The starting design was a 67-residue helical minibinder modelled against segregation and condensation protein B from Methanocaldococcaceae.

Target sequence: MKIGITKMYEDIANLIGLKDYEIVNPYKEKCNCDFLIISKGYKEGVKKLNPNAEIFEVKSATFKDLIETLEELKKLGIGNKEKINNSIEFLKNKEKRIKKLAKNLNVKVNPKTDFVRKVVEDLNLEISDDGILIIPDYLFDGKERDDAIILKTHNYDLGLVERIEDRYLQMVNNLRGFYEGSYKGKCK

Starting binder: MTEEEKKEAKYELLKRYLRLAVEYAEKKGRDTEPIESVAPDSKNPDSPSFDEALDLVAEKAEELLKE

Backbone model:
């Protein structure tokens, strides 16, 4: 079986103990692969270019999503089961530690988009229309403001797990600033 | 303007397009996450050029409009 993975998700190969794979861009071209690991939501377009490939969509907005993605790959027999189980425990431990940091944040938040909402929900934060607005960086219009948190959702200098952790840490640290009255609205 | 400055300017324009696509999906009660999962950025390894990022966003927006 020839397995292709997009560069954005290459770290999944390490998490599942997969050694024989190819880095591909199946959004733009036909790939010589039997199984393709791609971003959620793009299966139909990738299937048009790669009609003979099985398409697997990654969910990785949150630790919960990534754990579910690894469980699904394990059920499909993709990767090493023992390595996958160890990676799931590793991710669960990271999630627990970050949730502990969020434990005493007694604030309401208003996430802009479903992506940000998933992060907020996984942190067990209270959602309200009158809560602190949280805007992903790609939707921010560049105007300075002190009434919202700007979240960098994809720090591509980081690996997959670290990008997820970074989202949560940004949320916790910036909300703590609002709670303590020290937030400075660093929007760019 | 340097080539890097031109590239960043193109990605700023793409972010404005992405914002409109997300706002449309939200207004229609549709899932925005697929649009956001490959968020355009000059450092995104899966979408290293403006045209590629635009094509991905446009494809998802067209899918939303079919519904």
């Amino acid at each position: 079986m020839k397995i292709g993975i997009t560069k954005m998700y290459e770290d999944i190969a390490n998490l599942i103990g997969l050694k024989d794979y190819e880095i591909v861009n199946p959004y733009k071209e036909k790939c010589n692969c039997d199984f393709l690991i791609i971003s959620k939501g793009y299966k139909e377009g990738v299937k048009k270019l790669n009609p003979n490939a099985e398409i697997f969509e990654v969910k990785s907005a949150t630790f919960k999503d990534l754990i579910e993605t690894l469980e699904e790959l394990k059920k499909l027999g993709i990767g090493n089961k023992e390595k996958i189980n160890n990676s799931i425990e590793f991710l669960k431990n990271k999630e627990k530690r970050i949730k502990k940091l969020a434990k005493n944040l007694n604030v309401k938040v208003n996430p802009k988009t479903d992506f940000v909402r998933k992060v907020v929900e996984d942190l067990n934060l209270e959602i309200s229309d009158d809560g602190i607005l949280i805007i992903p960086d790609y939707l921010f219009d560049g105007k300075e403001r002190d009434d919202a948190i700007i979240l960098k959702t994809h720090n591509y200098d980081l690996g997959l797990v670290e990008r997820i952790e970074d989202r949560y840490l940004q949320m916790v640290n910036n909300l703590r600033g609002f709670y303590e009255g020290s937030y400075k609205g660093k929007c760019k | 303007m340097t080539e890097e400055e031109k590239k960043e300017a193109k990605y700023e324009l793409l972010k404005r397009y992405l914002r409109l696509a997300v706002e449309y999906a939200e207004k229609k009660g549709r899932d925005t996450e697929p649009i956001e999962s490959v968020a355009p950025d000059s450092k995104n390894p899966d979408s290293p050029s403006f045209d590629e990022a635009l094509d991905l966003v446009a494809e998802k927006a067209e899918e939303l409009l079919k519904e």

The binder's first helix lay against target Y138 and L139. Its second helix ran past target K40 and the stretch from T113 to K118, the following loop reached target M8 and Y156, and the third helix covered target Y27 and Y42. All structures and outcomes here were computed, so each verdict reflects a predicted interface and not an experiment.

Each step was compared with the reference, the best design up to that point. Replaced residues are always the binder's, and the partners they touch are the target's.

The first step, K15R, replaced a helix 1 lysine that rested on target Y138. Predicted binding was improved, and the variant became the reference. Arginine kept the Y138 contact and added a hydrogen bond to the backbone of F140, probably helped by the reach of its guanidinium group. Elsewhere, binder D55 took over from E52 in a salt bridge with target K28.

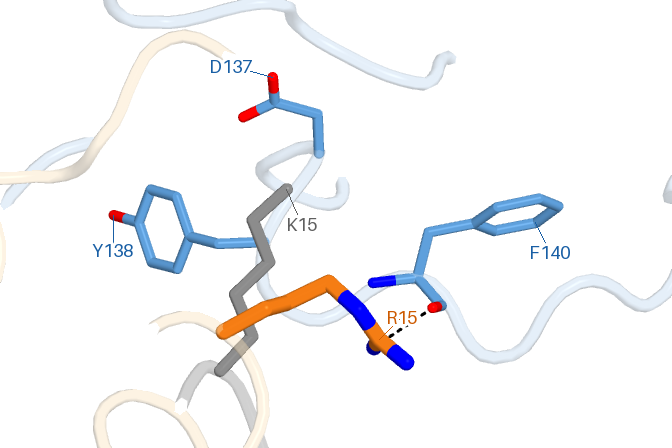
K15R beside target D137, Y138 and F140, with the old side chain gray, the new one orange and target residues blue. Dashes in these pictures mark polar contacts in a single prediction; only those that persist from model to model count as bonds in the text.

P34I, A39W and K60E were made together. P34 had leaned on target G41, while A39 touched Y138 and H154 and bonded through its backbone to Y156. K60 lay on Y42 and hydrogen-bonded to the G41 backbone. The calculation strongly disfavored the combination and found no reliable placement for the binder. Tryptophan may have been too bulky for an alanine's space, but the three effects could not be separated.

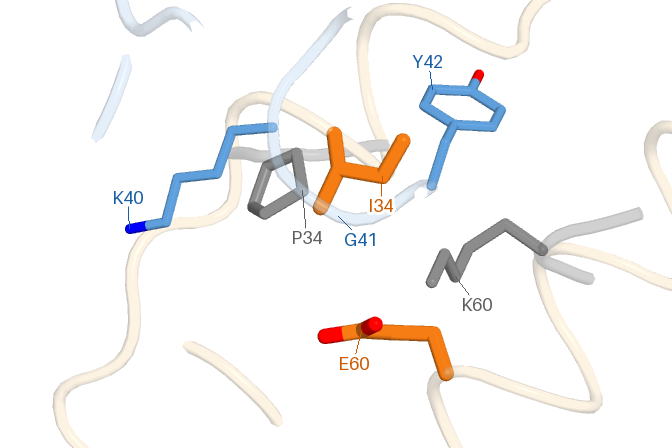
P34I and K60E with target K40, G41 and Y42.

Next came R19K, S37G and A39D. R19 had rested on target L139, the S37 backbone had bonded to H154, and A39 sat against Y138 and H154. This variant came out far behind in the prediction, with no dependable pose. Glycine tends to loosen a helix and aspartate is costly to bury, so either could have contributed.

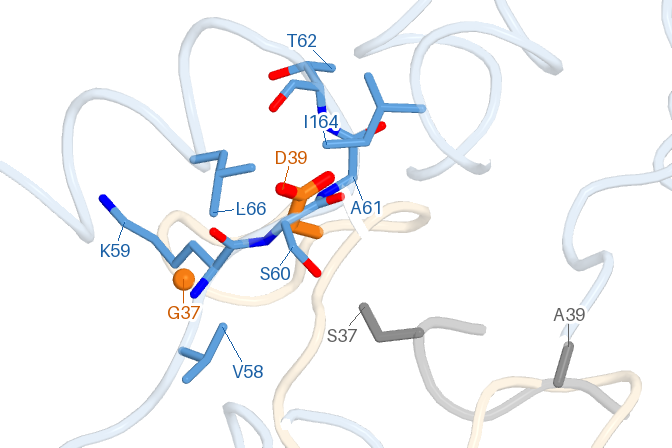
A39D and S37G laid onto the earlier pose, near target V58 to T62, L66 and I164.

E23I, S37Q and P40A changed a helix 1 glutamate with no steady partner, the serine bonded to target H154, and a helix 2 proline that grazed H154 and Y156. Predicted binding was greatly improved, and all three were carried into the new reference.

The binder had shifted. Q37 now lay against target K40, K59 and S60, hydrogen-bonding to the S60 side chain and the backbones of V58 and S60. A40 sat on F115 and bonded through its backbone to R163, while I23 only brushed L139. Binder A39 lost its contacts, but Y11 gained target H154 and V22 gained Y138. Glutamine's long, polar side chain and the removal of a helical proline plausibly both helped, though neither was tested alone.

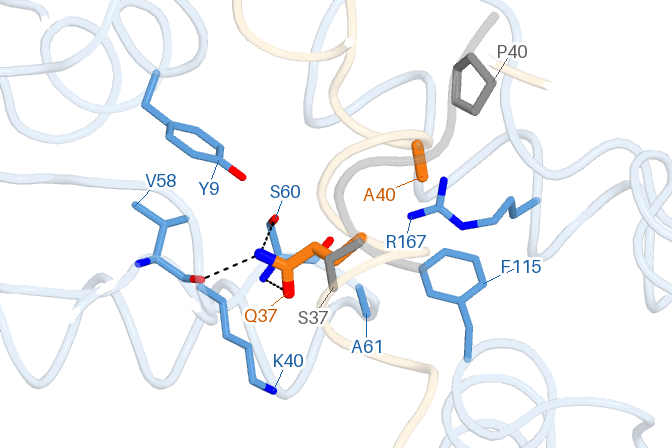
S37Q and P40A among target Y9, K40, V58, S60, A61, F115 and R167.

N44E replaced a loop asparagine that hydrogen-bonded to target D157. Predicted binding was unchanged, and the reference stayed. Glutamate gave up that bond and settled against Y156, suggesting that the bond was dispensable or that the new packing made up for it.

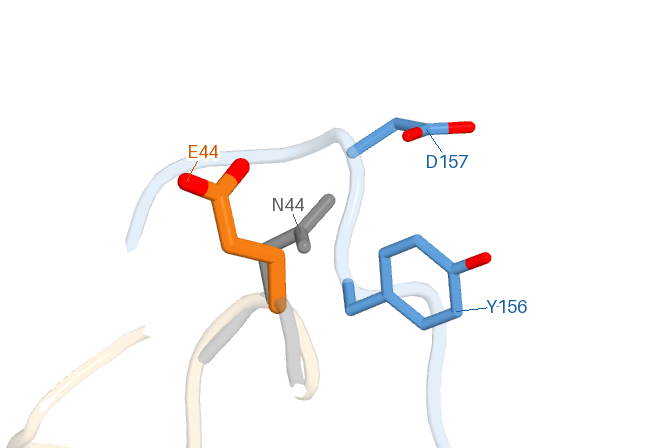
N44E with target Y156 and D157.

The next step combined Y11F, E33D and S42M. Y11 had lain on target H154 and Y156, and S42 had bonded to H154. E33 had formed salt bridges with K40 and K118 and pressed against D114 and F115. The set was heavily disfavored by the calculation, which could not place it with confidence. Aspartate may have been too short to span the lysines, although the lost hydroxyls at 11 and 42 were also possible causes.

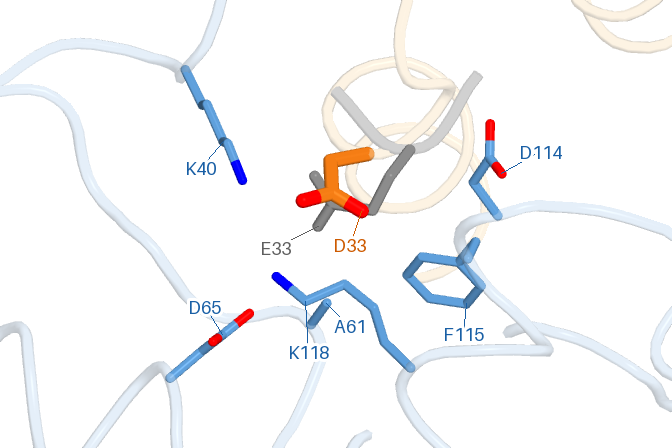
E33D laid onto the earlier pose, with target K40, A61, D65, D114, F115 and K118.

In E26Q, R30K and S42P, the first two positions only skimmed target K112 to D114, and the third was the serine bonded to H154. The variant came out level in the prediction and was not kept. Q26 bonded to the K112 backbone, and K30 remained marginal. P42 lay on Y156, with a backbone bond to R163, which may have offset the loss at H154.

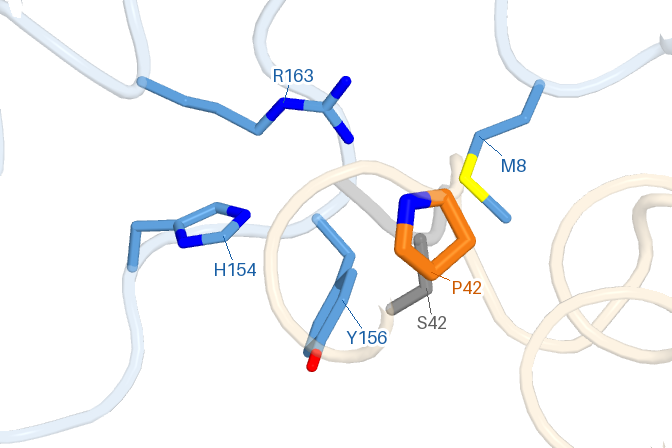
S42P with target M8, H154, Y156 and R163.

Y11R, D31S and N44E replaced the tyrosine on target H154 and Y156, an aspartate close to the similarly charged D114, and the asparagine bonded to D157. The calculation had no clear preference, so the reference stood. R11 retained only Y156, and E44 touched Y156 while sitting near the negative D157. Binder F50 also reached that tyrosine. S31 turned a likely repulsion into a hydrogen bond with D114, so gains and losses may have cancelled.

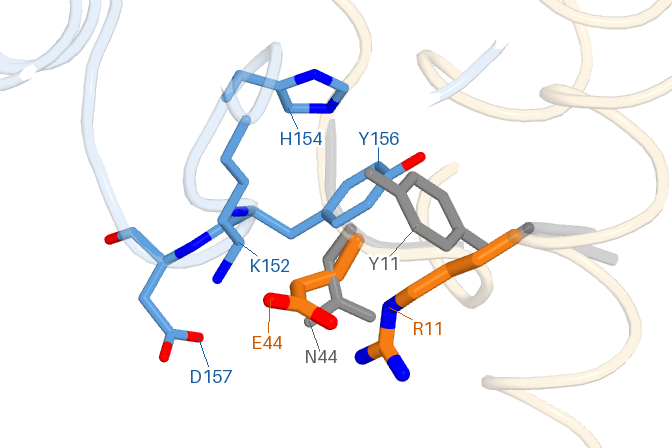
Y11R and N44E with target K152, H154, Y156 and D157.

Y11R was then made alone, again removing the ring that lay on target H154 and Y156. Predicted binding was sharply reduced. The arginine found no lasting partner and the binder moved, losing the contact of L18 with target Y138 and the bonds from R19 to the Y138 and L139 backbones. The tyrosine seemed to help hold helix 1 in place. D31S, N44E or both had apparently compensated in the previous step.

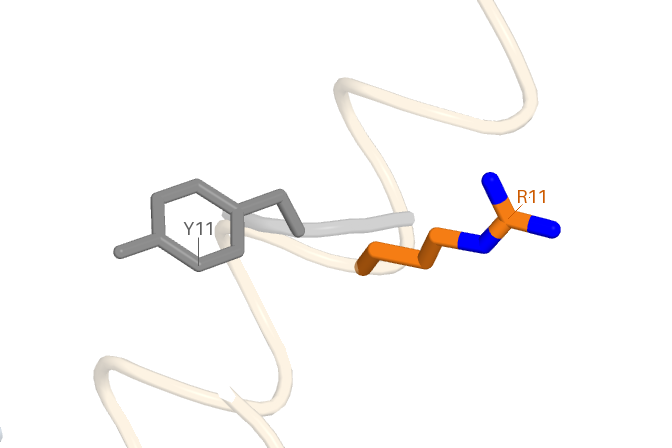
Y11R, with the old binder laid onto the new pose and no target residue near enough to draw.

K43E reversed the charge of a loop lysine that formed a salt bridge with target D11. It fell far behind in the prediction. Glutamate merely grazed Y156, and contacts were also lost between binder Q37 and target K40 and between binder E52 and the target M8 backbone. The ion pair probably anchored the loop, a role an acid could not fill opposite aspartate.

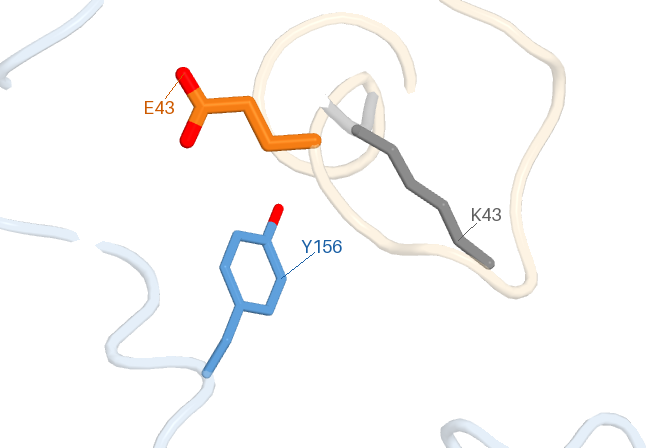
K43E near target Y156, with the old binder laid onto the new pose.

Y11F, Q37R and V38A altered the tyrosine on target H154 and Y156, the glutamine bonded to V58 and S60, and a valine resting on M8. The calculation disfavored them by a wide margin and gave no trustworthy pose. Arginine may have fitted poorly between target K40 and K59, and alanine would cover less of M8, but no single cause was established.

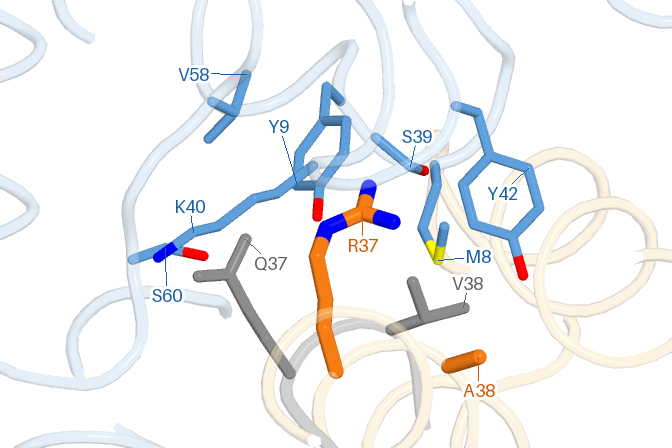
Q37R and V38A laid onto the earlier pose, with target M8, Y9, S39, K40, Y42, V58 and S60.

E12Q neutralized a helix 1 glutamate that had no regular contact with the target. Predicted binding stayed about the same, as did the reference. Glutamine had no partner either, so this charge appeared to matter little, although binder E33 picked up a contact with target A61.

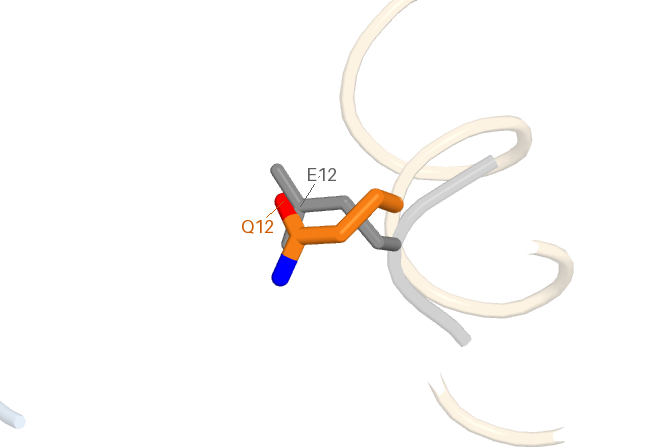
E12Q, with no target residue close enough to be shown.

N44W put tryptophan in place of the asparagine bonded to target D157. Predicted binding dropped steeply, and no convincing pose emerged. Since glutamate had been tolerated without that bond, the likelier problem was fitting a large, rigid ring into this loop.

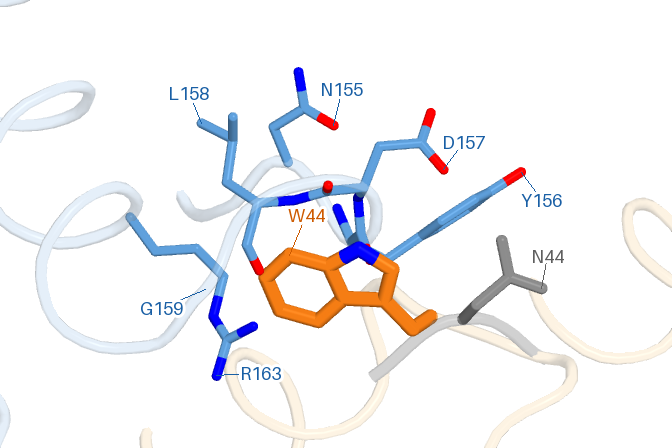
N44W laid onto the earlier pose, beside target N155 to G159 and R163.

L56Y replaced a helix 3 leucine that nestled against target Y27 and Y42 and bonded through its backbone to Y42. The tyrosine variant came out well behind in the prediction. Y56 left both rings and only brushed G41, while binder E52 lost its bond to the target K7 backbone. Leucine's compact shape probably suited a space that the longer ring could not occupy.

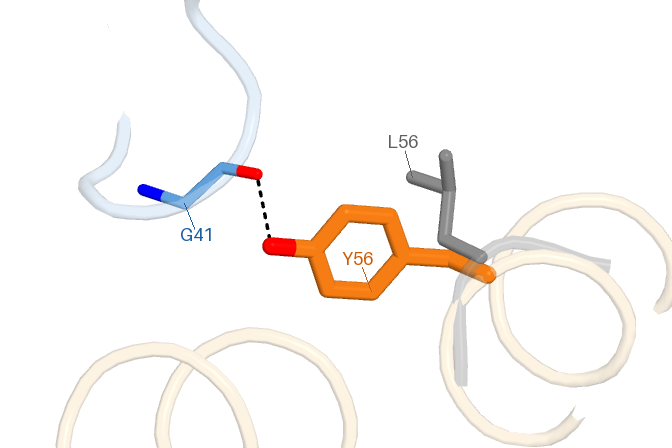
L56Y near target G41, with the old binder laid onto the new pose.

E33Q, Q37N and A40N all fell in helix 2. E33 had bridged target K40 and K118, Q37 had bonded to V58 and S60, and A40 had rested on F115. Predicted binding was much reduced. Q33 touched K40 without either salt bridge, and the shorter N37 bonded to the K40 backbone instead of its former partners. N40 moved to Y138, T153, H154 and Y156. The new hydrogen bonds seemingly could not replace the lost charge pairing and fit.

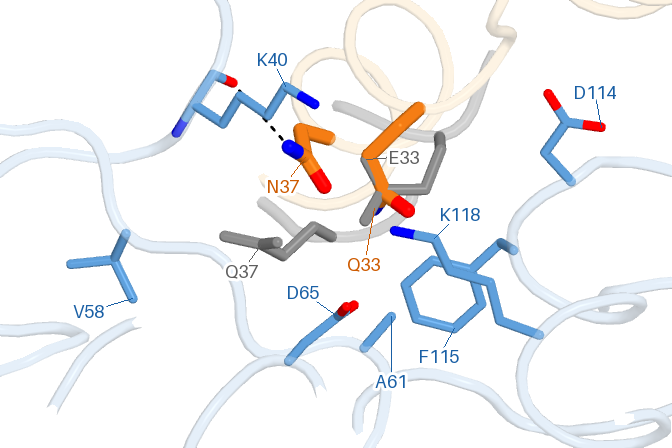
Q37N and E33Q with target K40, V58, A61, D65, D114, F115 and K118.

V22K, D31A and Q37L replaced the valine on target Y138 and L139, the aspartate against D114, and the glutamine bonded to V58 and S60. The calculation disfavored this variant. K22 kept valine's partners, and A31 hardly reached D114. L37 fitted against K40, S60, A61 and F115 but could not make glutamine's hydrogen bonds, a plausible part of the cost. Binder R19 and T32 also lost bonds to the target L139 and D114 backbones, respectively.

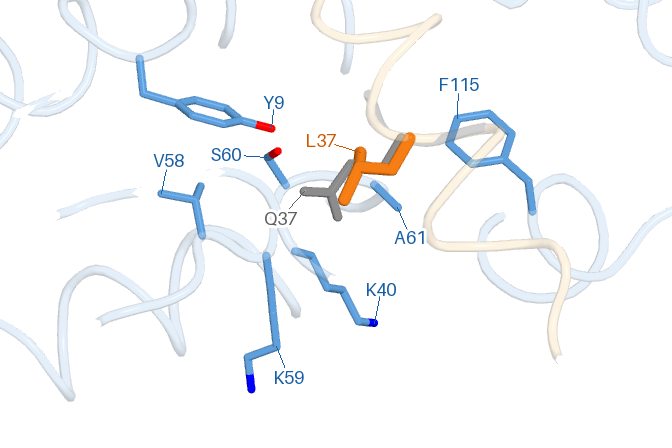
Q37L among target Y9, K40, V58 to A61 and F115.

A40S, N44R and K60Q changed the alanine on target F115, the asparagine bonded to D157, and a lysine lying on Y42. The prediction put the variant on a par with the reference, which was retained. S40 kept alanine's contacts and added bonds to R167 and the T153 backbone. R44 lay on Y156, and Q60 stayed on Y42. The extra bonds brought no net gain, perhaps because others were given up, including the one to D157.

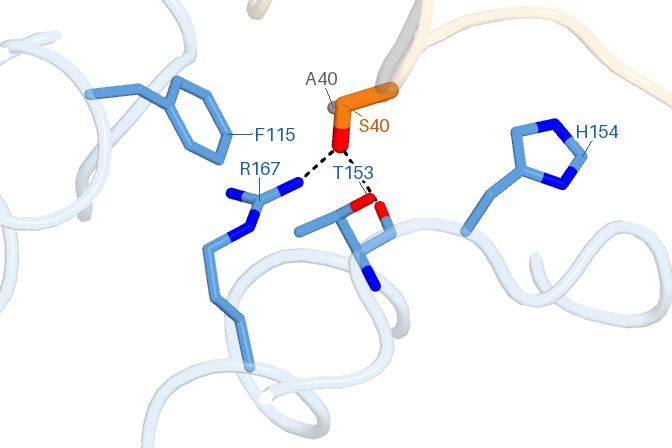
A40S with target F115, T153, H154 and R167.

Y11T, V22A and P48E replaced the tyrosine on target H154 and Y156, the valine on Y138 and L139, and a helix 3 proline touching K7. They came out far behind in the prediction, without a credible pose. Shrinking two packing residues may have weakened helix 1's hold, though P48E could also have contributed.

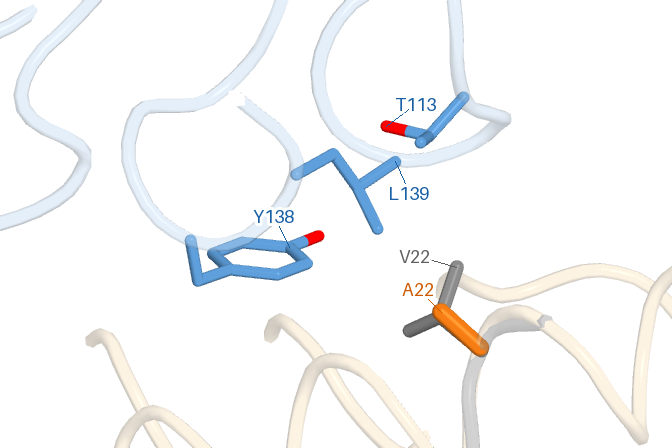
V22A laid onto the earlier pose, with target T113, Y138 and L139.

The best design overall carried K15R, E23I, S37Q and P40A. Its predicted binding was far better than the start's, and its interface was modelled with confidence. R15, despite its early benefit, was no longer among the steady contacts in the shifted pose.

Final binder: MTEEEKKEAKYELLRRYLRLAVIYAEKKGRDTEPIEQVAADSKNPDSPSFDEALDLVAEKAEELLKE

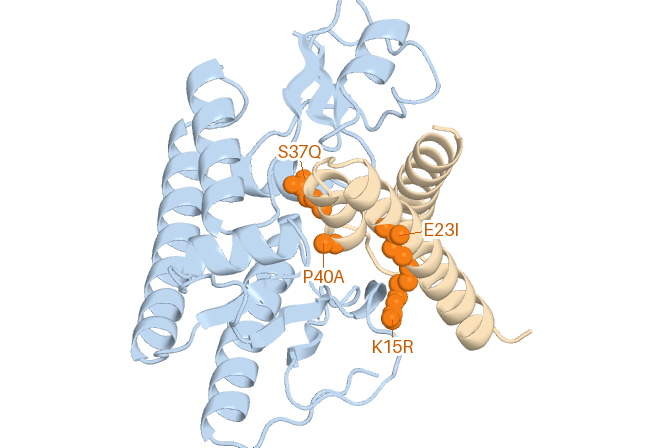
The whole final complex, with the target pale blue, the binder pale orange and side chains that differ from the start as orange spheres.

The predictions favored an interface centered on binder helix 2. Its preferred residues were glutamine at 37 for target V58 and S60, a small residue such as alanine or serine at 40 against target F115, and glutamate at 33 between target K40 and K118. That evidence came from combined replacements. Binder T32 and E36 added hydrogen bonds around target T113 to F115, and L18, R19 and V22 covered target Y138 and L139, though none was varied alone.

Single replacements gave firmer support to tyrosine at binder position 11 against target H154 and Y156, a positive side chain at 43 facing target D11, and leucine at 56 against target Y27 and Y42. Positions 12 and 44 tolerated the polar alternatives tried. The calculation argued against an acid at 43, the bulky rings tried at 44 and 56, an uncompensated arginine at 11, and combinations that removed the hydrogen bonds of Q37.